The target is a dual specificity protein phosphatase family protein from Halorubraceae: MNEIIPHLHIGDARTARALSEIDNPFDEVVTVGYARVLGRECPRESTTGDEFVFPDGPHEYETFEAAADYVLDAVESGEVTFVHCQAGVSRSCSVCAAVLAVHSGVDVDEARRRVKQVRPRVDPEQEVWSSATRYVDEHPRTD

The starting design is a 90-residue minibinder: QYSFEEVLDKAEEIFKEALEESGYEEELDEEVDLDFADIIEHLYYTAEYYGFDFEEYLNSDKISDRRKEILKKFLEISPKLGEFLKEVFR

The two are predicted to dock like this:
Amino acid sequence: MNEIIPHLHIGDARTARALSEIDNPFDEVVTVGYARVLGRECPRESTTGDEFVFPDGPHEYETFEAAADYVLDAVESGEVTFVHCQAGVSRSCSVCAAVLAVHSGVDVDEARRRVKQVRPRVDPEQEVWSSATRYVDEHPRTD
Amino acid sequence: QYSFEEVLDKAEEIFKEALEESGYEEELDEEVDLDFADIIEHLYYTAEYYGFDFEEYLNSDKISDRRKEILKKFLEISPKLGEFLKEVFR
């Protein structure tokens, strides 16, 4: 997992599952994707379960928006938040970048660059990234 | 028609069999653990949404260059995986 800012962390489902083996430091573990293969289930430490899970590709924008709203609220409430998908590359990157852009008042491309600085493997799929750009356009920082 | 879980389960079985036969290394193990399921998921929902067969998906601009490269590596290791995916997404 990687820290983007003190209240916002990004990672993968392997790391989310490993949280059960330690003293979990996160107030929120927000799941936006995982794979149910070979008996694997939603990470046990997930605080949101399947509510915000969406496909890594074509998906309902409203699910992306709900996930981003939840994470943004957690971050702005001072909660230590971990956002993950399966590989920590596309869905979690896009949600985190959208939240960071709104929270910090930077454009979404700068937010994406900051996520990539801490997690070099991020490379969001086109449809998911389009939802991040739409989210920031529709939720501008008014301060 | 196959569910995403059915496709993923079979694809993973086929690919892991090929890895055991070839003795491939730790870097591929991480990609299998983290990226394999995501790539199959993206293929499943993208092919359904756009009406792609597998060749159209692989050659489209709807898959990132990173994932396309990883998928092609998986297909080199397991030609049987490619045969399966072509059958499912025809």

The site consists mostly of target loops and mixes acidic residues (D56, E125, E127), arginines (R14, R40, R91, R121) and nonpolar surfaces (V37, P55, P58, A87). The binder lays helix 2 across it, from E30, which pairs with target R121, to Y50, which hydrogen-bonds to target E127. Binder helix 1 rests on target V37 and L38, while a loop and the start of helix 4 meet the target around D123 and E125. All structures and outcomes described here are computed, and none has been measured.

The first trial, D38S/H42N, comes out far ahead of the starting design in the prediction. Binder D38 forms a salt bridge with target R91 and a hydrogen bond to the A87 backbone, but also lies near the like charge of D56. Serine only grazes these residues. At binder position 42, asparagine keeps histidine's contact with target E125 and adds a hydrogen bond to the D56 backbone. Relief of repulsion and the new bond may both help, though their shares cannot be separated. The pair is carried into the working design, the best so far and the basis for each next trial.

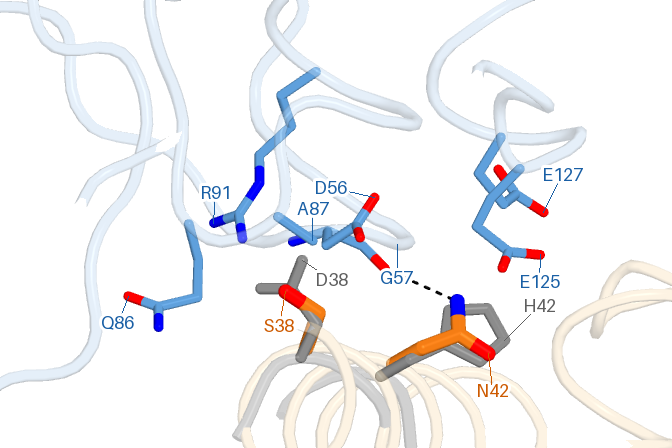
D38S/H42N near target D56, A87, R91 and E125, with old side chains in gray, new ones in orange and target residues in blue. Throughout, dashed lines are the polar contacts of just the one model drawn; the text counts only contacts that most of the models share.

In the second trial, A37G/S38N ranks far lower than the working design. Binder N38 hydrogen-bonds to target D56 and packs on A87, but glycine gives up the contact that A37 makes with target Q86. Glycine also tends to destabilize helices, and asparagine may crowd a spot where serine fits. Either mutation could be responsible.

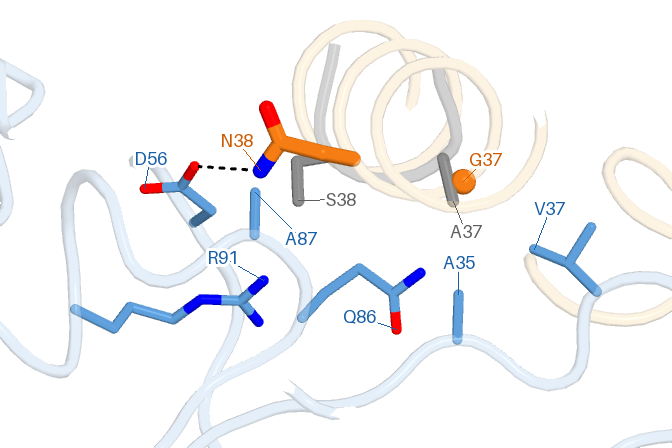
A37G/S38N beside target D56, Q86, A87 and R91.

S38H/E41Q, the third trial, falls far behind, and the prediction finds no reliable placement for the binder. In the working design, binder E41 lies against target P55 and forms a salt bridge with R91. Glutamine keeps roughly that shape without the charge, while histidine puts a ring where serine scarcely reaches the target. Lost attraction and added bulk are both plausible causes.

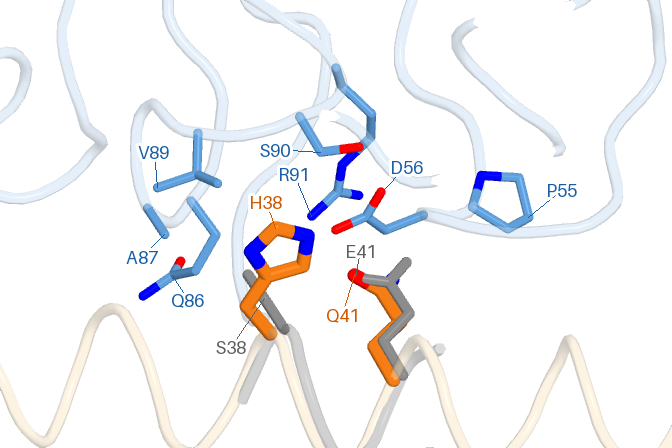
S38H/E41Q, overlaid on the earlier design's pose, with target P55, D56, Q86 and R91.

The fourth trial, R66L, ranks about level with the working design, which stays unchanged. Binder R66, in helix 4, packs on target D123 but sits close to the positive R121. Leucine removes that like-charge pairing and only brushes D123, and the hydrogen bond from binder S64 to target E125 disappears. Any benefit seems to be small or offset by these losses.

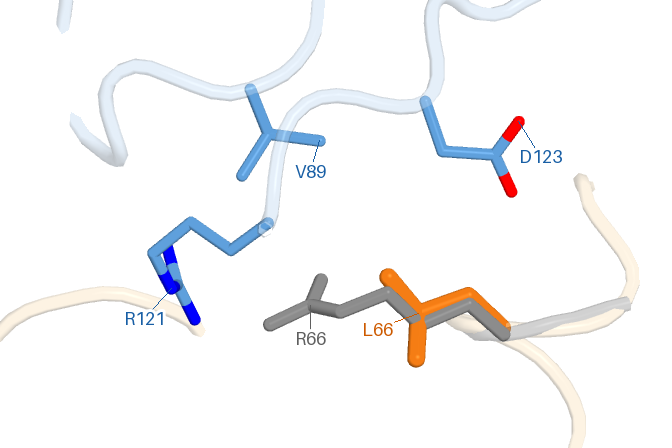
R66L near target V89, R121 and D123.

With E41W, the fifth trial, the design ranks far lower. Tryptophan spreads over target G33, Y34, A35, V53, P55 and R91, a much broader surface than glutamate covers, but cannot form the salt bridge to R91. The extra packing apparently does not make up for the missing charge.

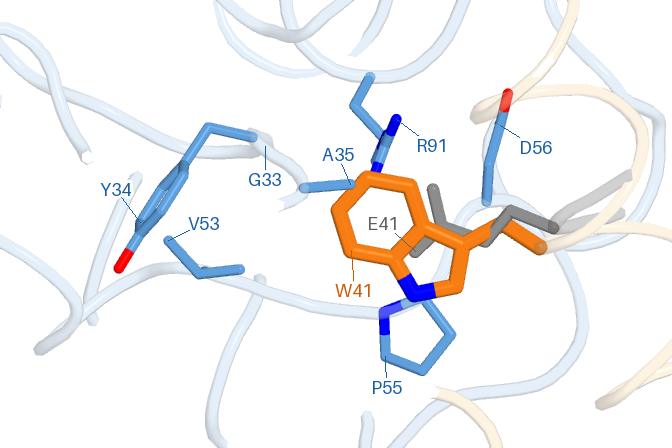
E41W among target G33, Y34, A35, V53, P55 and R91.

The sixth trial, E41L, also comes out far behind, leaving the modelled binder without a dependable position on the target. Leucine could in principle cover target P55, but offers R91 no charged partner. Every replacement tried at binder position 41 removes the carboxylate and accompanies a large drop, which suggests that this salt bridge anchors helix 2.

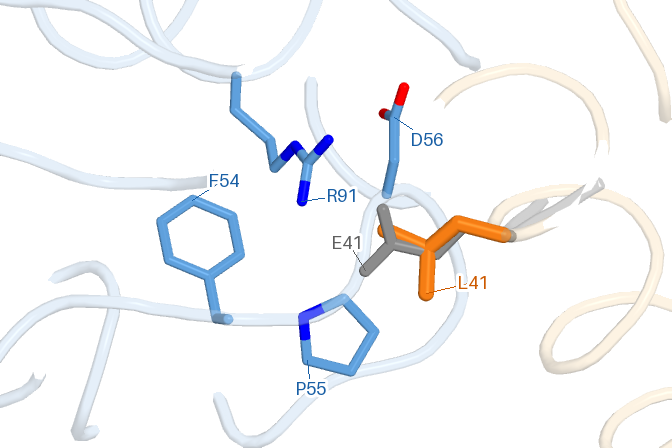
E41L, overlaid on the earlier design's pose, with target F54, P55, D56 and R91.

A37I, in the seventh trial, puts the design far behind in the prediction. Isoleucine keeps alanine's contact with target Q86 and reaches R40 as well, so lost packing is no explanation. A side chain that branches next to the backbone is less suited to a helix than alanine, and may sit awkwardly against these polar neighbors.

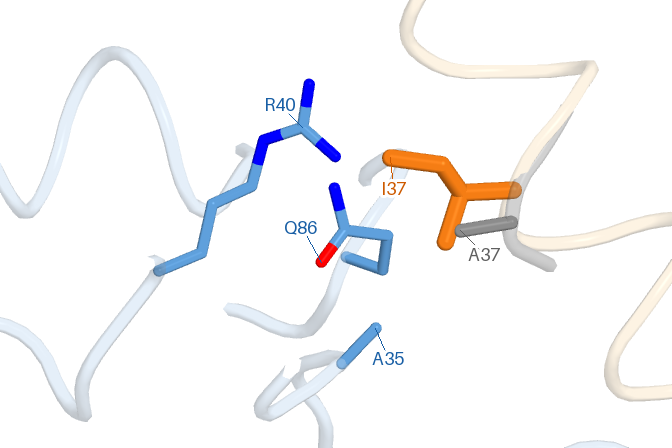
A37I beside target A35, R40 and Q86.

The eighth trial makes the conservative mutation K62R in a binder loop and ranks far lower. Lysine here is only in marginal contact with target E125, Q126 and E127, whereas arginine forms a salt bridge with E127. That looks favorable, and the contacts do not explain the result.

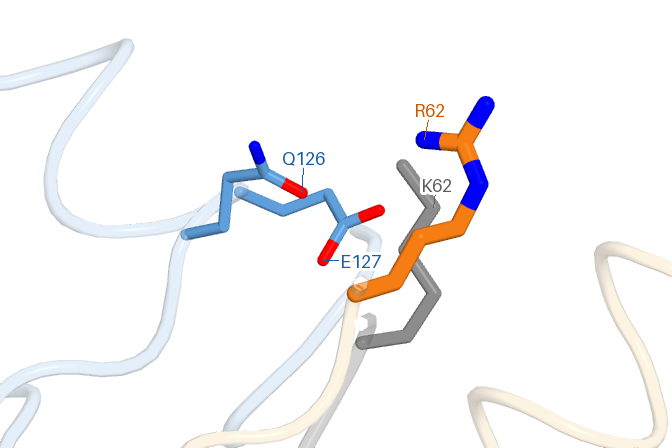
K62R near target Q126 and E127.

In the ninth trial, Y45F comes out ahead in the prediction. Both rings pack on target P55, and the only chemical difference is tyrosine's hydroxyl. A proline ring offers a nonpolar face, so phenylalanine may keep the useful packing while avoiding the cost of partly burying a polar group. The gain comes despite lost contacts between binder E5 and target V37, and between the binder S64 side chain and target E125. Y45F joins the working design, in whose model binder K62 now forms a salt bridge with target E127.

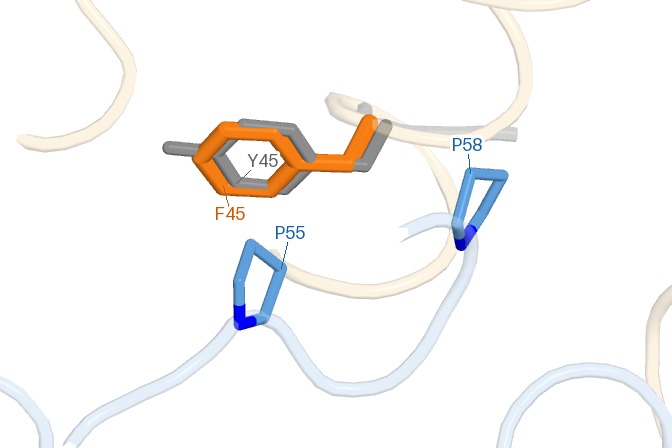
Y45F with target P55 and P58.

Against this updated working design, the tenth trial, A37Q/Y49K, ranks far lower. Binder Q37 leaves target Q86 for A35 and V37 and hydrogen-bonds to the R36 backbone. Binder K49 still touches target P58, as tyrosine does, and adds a salt bridge to E127. Elsewhere, binder D33 trades target R14 for R40, and binder L34 loses its packing on target D12 and A87. Helix 2 may be seated less well, but the trial cannot assign this to either mutation.

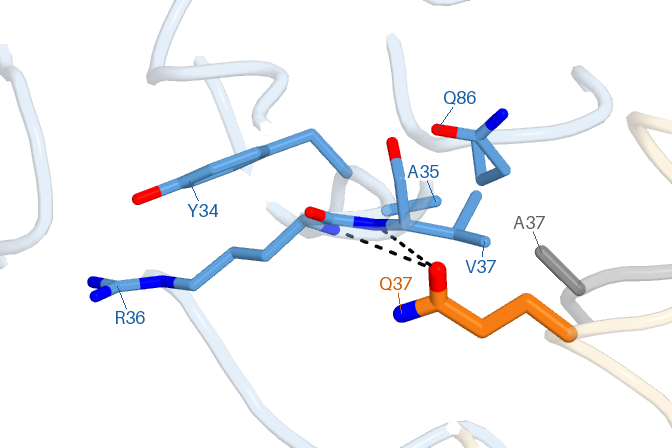
The A37Q mutation of this pair, with target A35, R36, V37 and Q86.

K62Y, the eleventh trial, comes out behind. Tyrosine packs on target Q126 and E127 but gives up lysine's salt bridge to E127. That loss may contribute, although the earlier arginine result shows that a salt bridge here is not sufficient in itself.

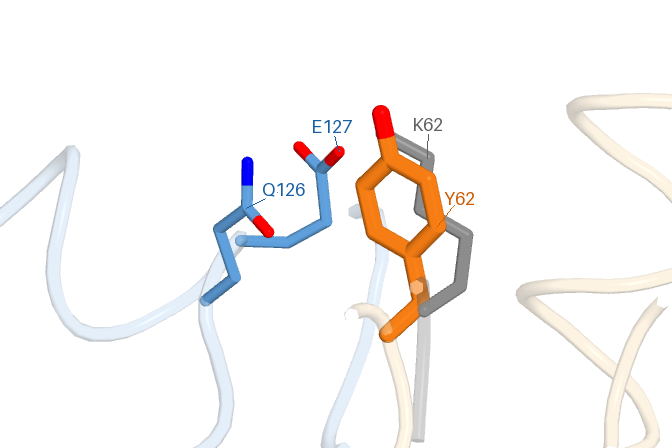
K62Y beside target Q126 and E127.

The prediction places the twelfth trial, R67H, far behind the working design. Binder R67 reaches from helix 4 to form salt bridges with both target D56 and E125. Histidine, shorter and mostly uncharged at neutral pH, retains only a hydrogen bond to E125. Spanning these acidic residues probably takes both the length and the charge of arginine.

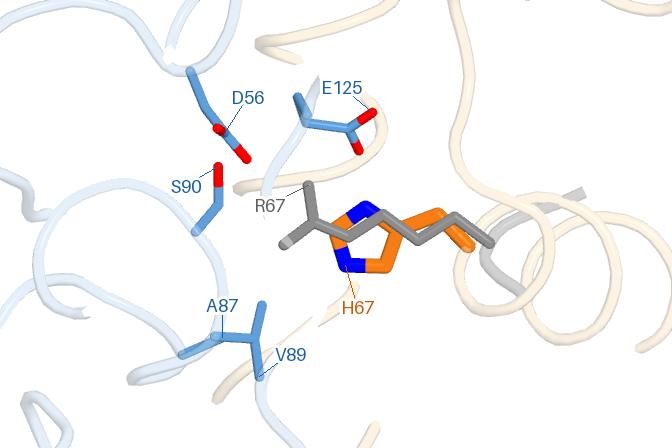
R67H with target D56, V89 and E125.

A37Q/R66Y ranks lower in the thirteenth trial. This time binder Q37 hydrogen-bonds to target Q86, while Y66 replaces the like-charge pairing with a hydrogen bond to target R121 and packs on D123. Binder D9 and E12 gain salt bridges to target R36, but binder D33 loses its own to R14. The drop is smaller than with A37Q/Y49K, hinting that Y49K contributes to that earlier result.

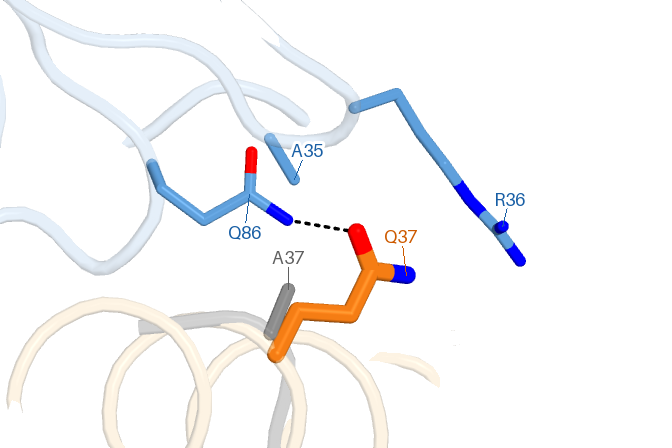
The A37Q mutation of this pair, with target A35, R36 and Q86.

The fourteenth trial, K62E, comes out far behind. Reversing the charge turns the salt bridge with target E127 into a close approach of like charges, and binder Y50 stops packing on E127. Repulsion is a likely contributor, but since arginine and tyrosine also rank lower, the preference for lysine seems to involve more than charge.

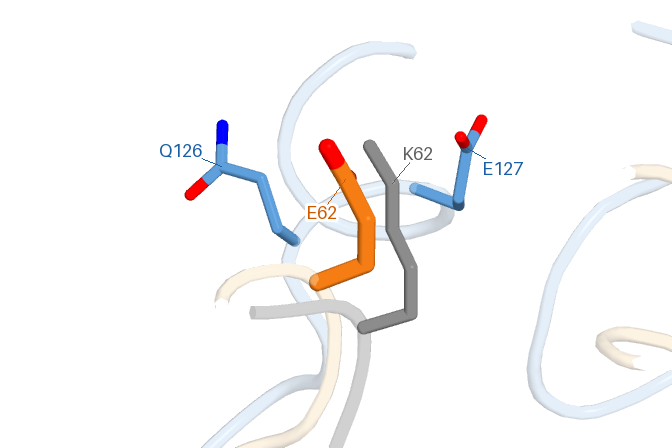
K62E near target Q126 and E127.

Taken alone in the fifteenth trial, R66Y ranks lower than the working design. The ring makes only glancing contact with target R121 and D123, and the salt bridge from binder D33 to target R14 is again lost. R66Y could therefore account for the decline of A37Q/R66Y without any help from glutamine. As with leucine, removing the like charge brings no gain.

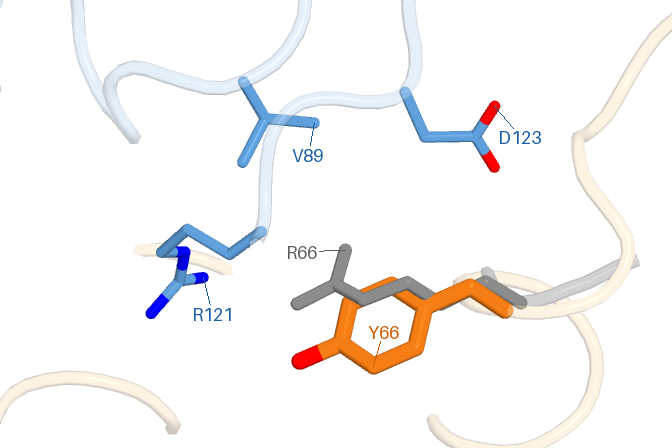
R66Y near target V89, R121 and D123.

In the sixteenth trial, R67H/F74M falls far behind in the prediction. Binder H67 again keeps just a hydrogen bond to target E125 in place of the salt bridges to D56 and E125. Neither phenylalanine nor methionine at binder position 74 makes lasting contact with the target. R67H causes a large drop by itself, and F74M does not rescue it.

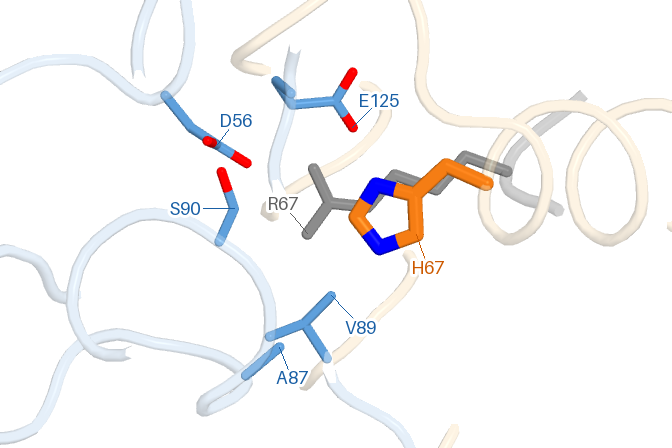
The R67H mutation of this pair, with target D56, V89 and E125.

The best design overall carries D38S/H42N/Y45F and ranks far higher than the starting design, with a confidently predicted interface: QYSFEEVLDKAEEIFKEALEESGYEEELDEEVDLDFASIIENLYFTAEYYGFDFEEYLNSDKISDRRKEILKKFLEISPKLGEFLKEVFR

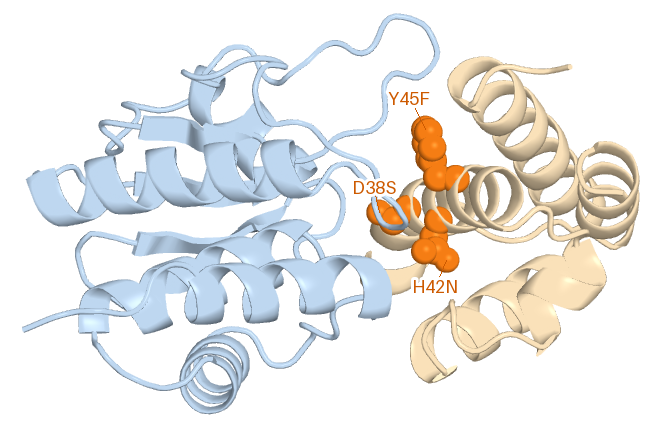
The final complex, with the target in pale blue, the binder in pale orange and the side chains that differ from the start as orange spheres.

For this target, the predictions favor a binder with precisely placed charges: glutamate at binder position 41 for target R91, arginine at 67 to span target D56 and E125, and lysine specifically at 62, near target E127. Along helix 2, they favor alanine at 37 against target Q86, and a small neutral serine at 38 together with an asparagine at 42 that bonds to the target D56 backbone. Phenylalanine is preferred to tyrosine at 45, over target P55. Binder Y49 on target P58, Y50 on E127, L34 on A87, and the salt bridges of binder E30 and D33 to target R121 and R14 complete the core of the modelled interface, though none is tested alone. Position 66 tolerates leucine as well as arginine, but tyrosine less so.

The predictions argue against giving up the salt bridges at 41 and 67, putting isoleucine at 37, or placing an acid at 62. Side chains larger than serine at 38 also look unpromising, although they are tried only in combinations. Extra contacts are a poor guide here, since several mutations add packing, a hydrogen bond or even a salt bridge and still rank lower.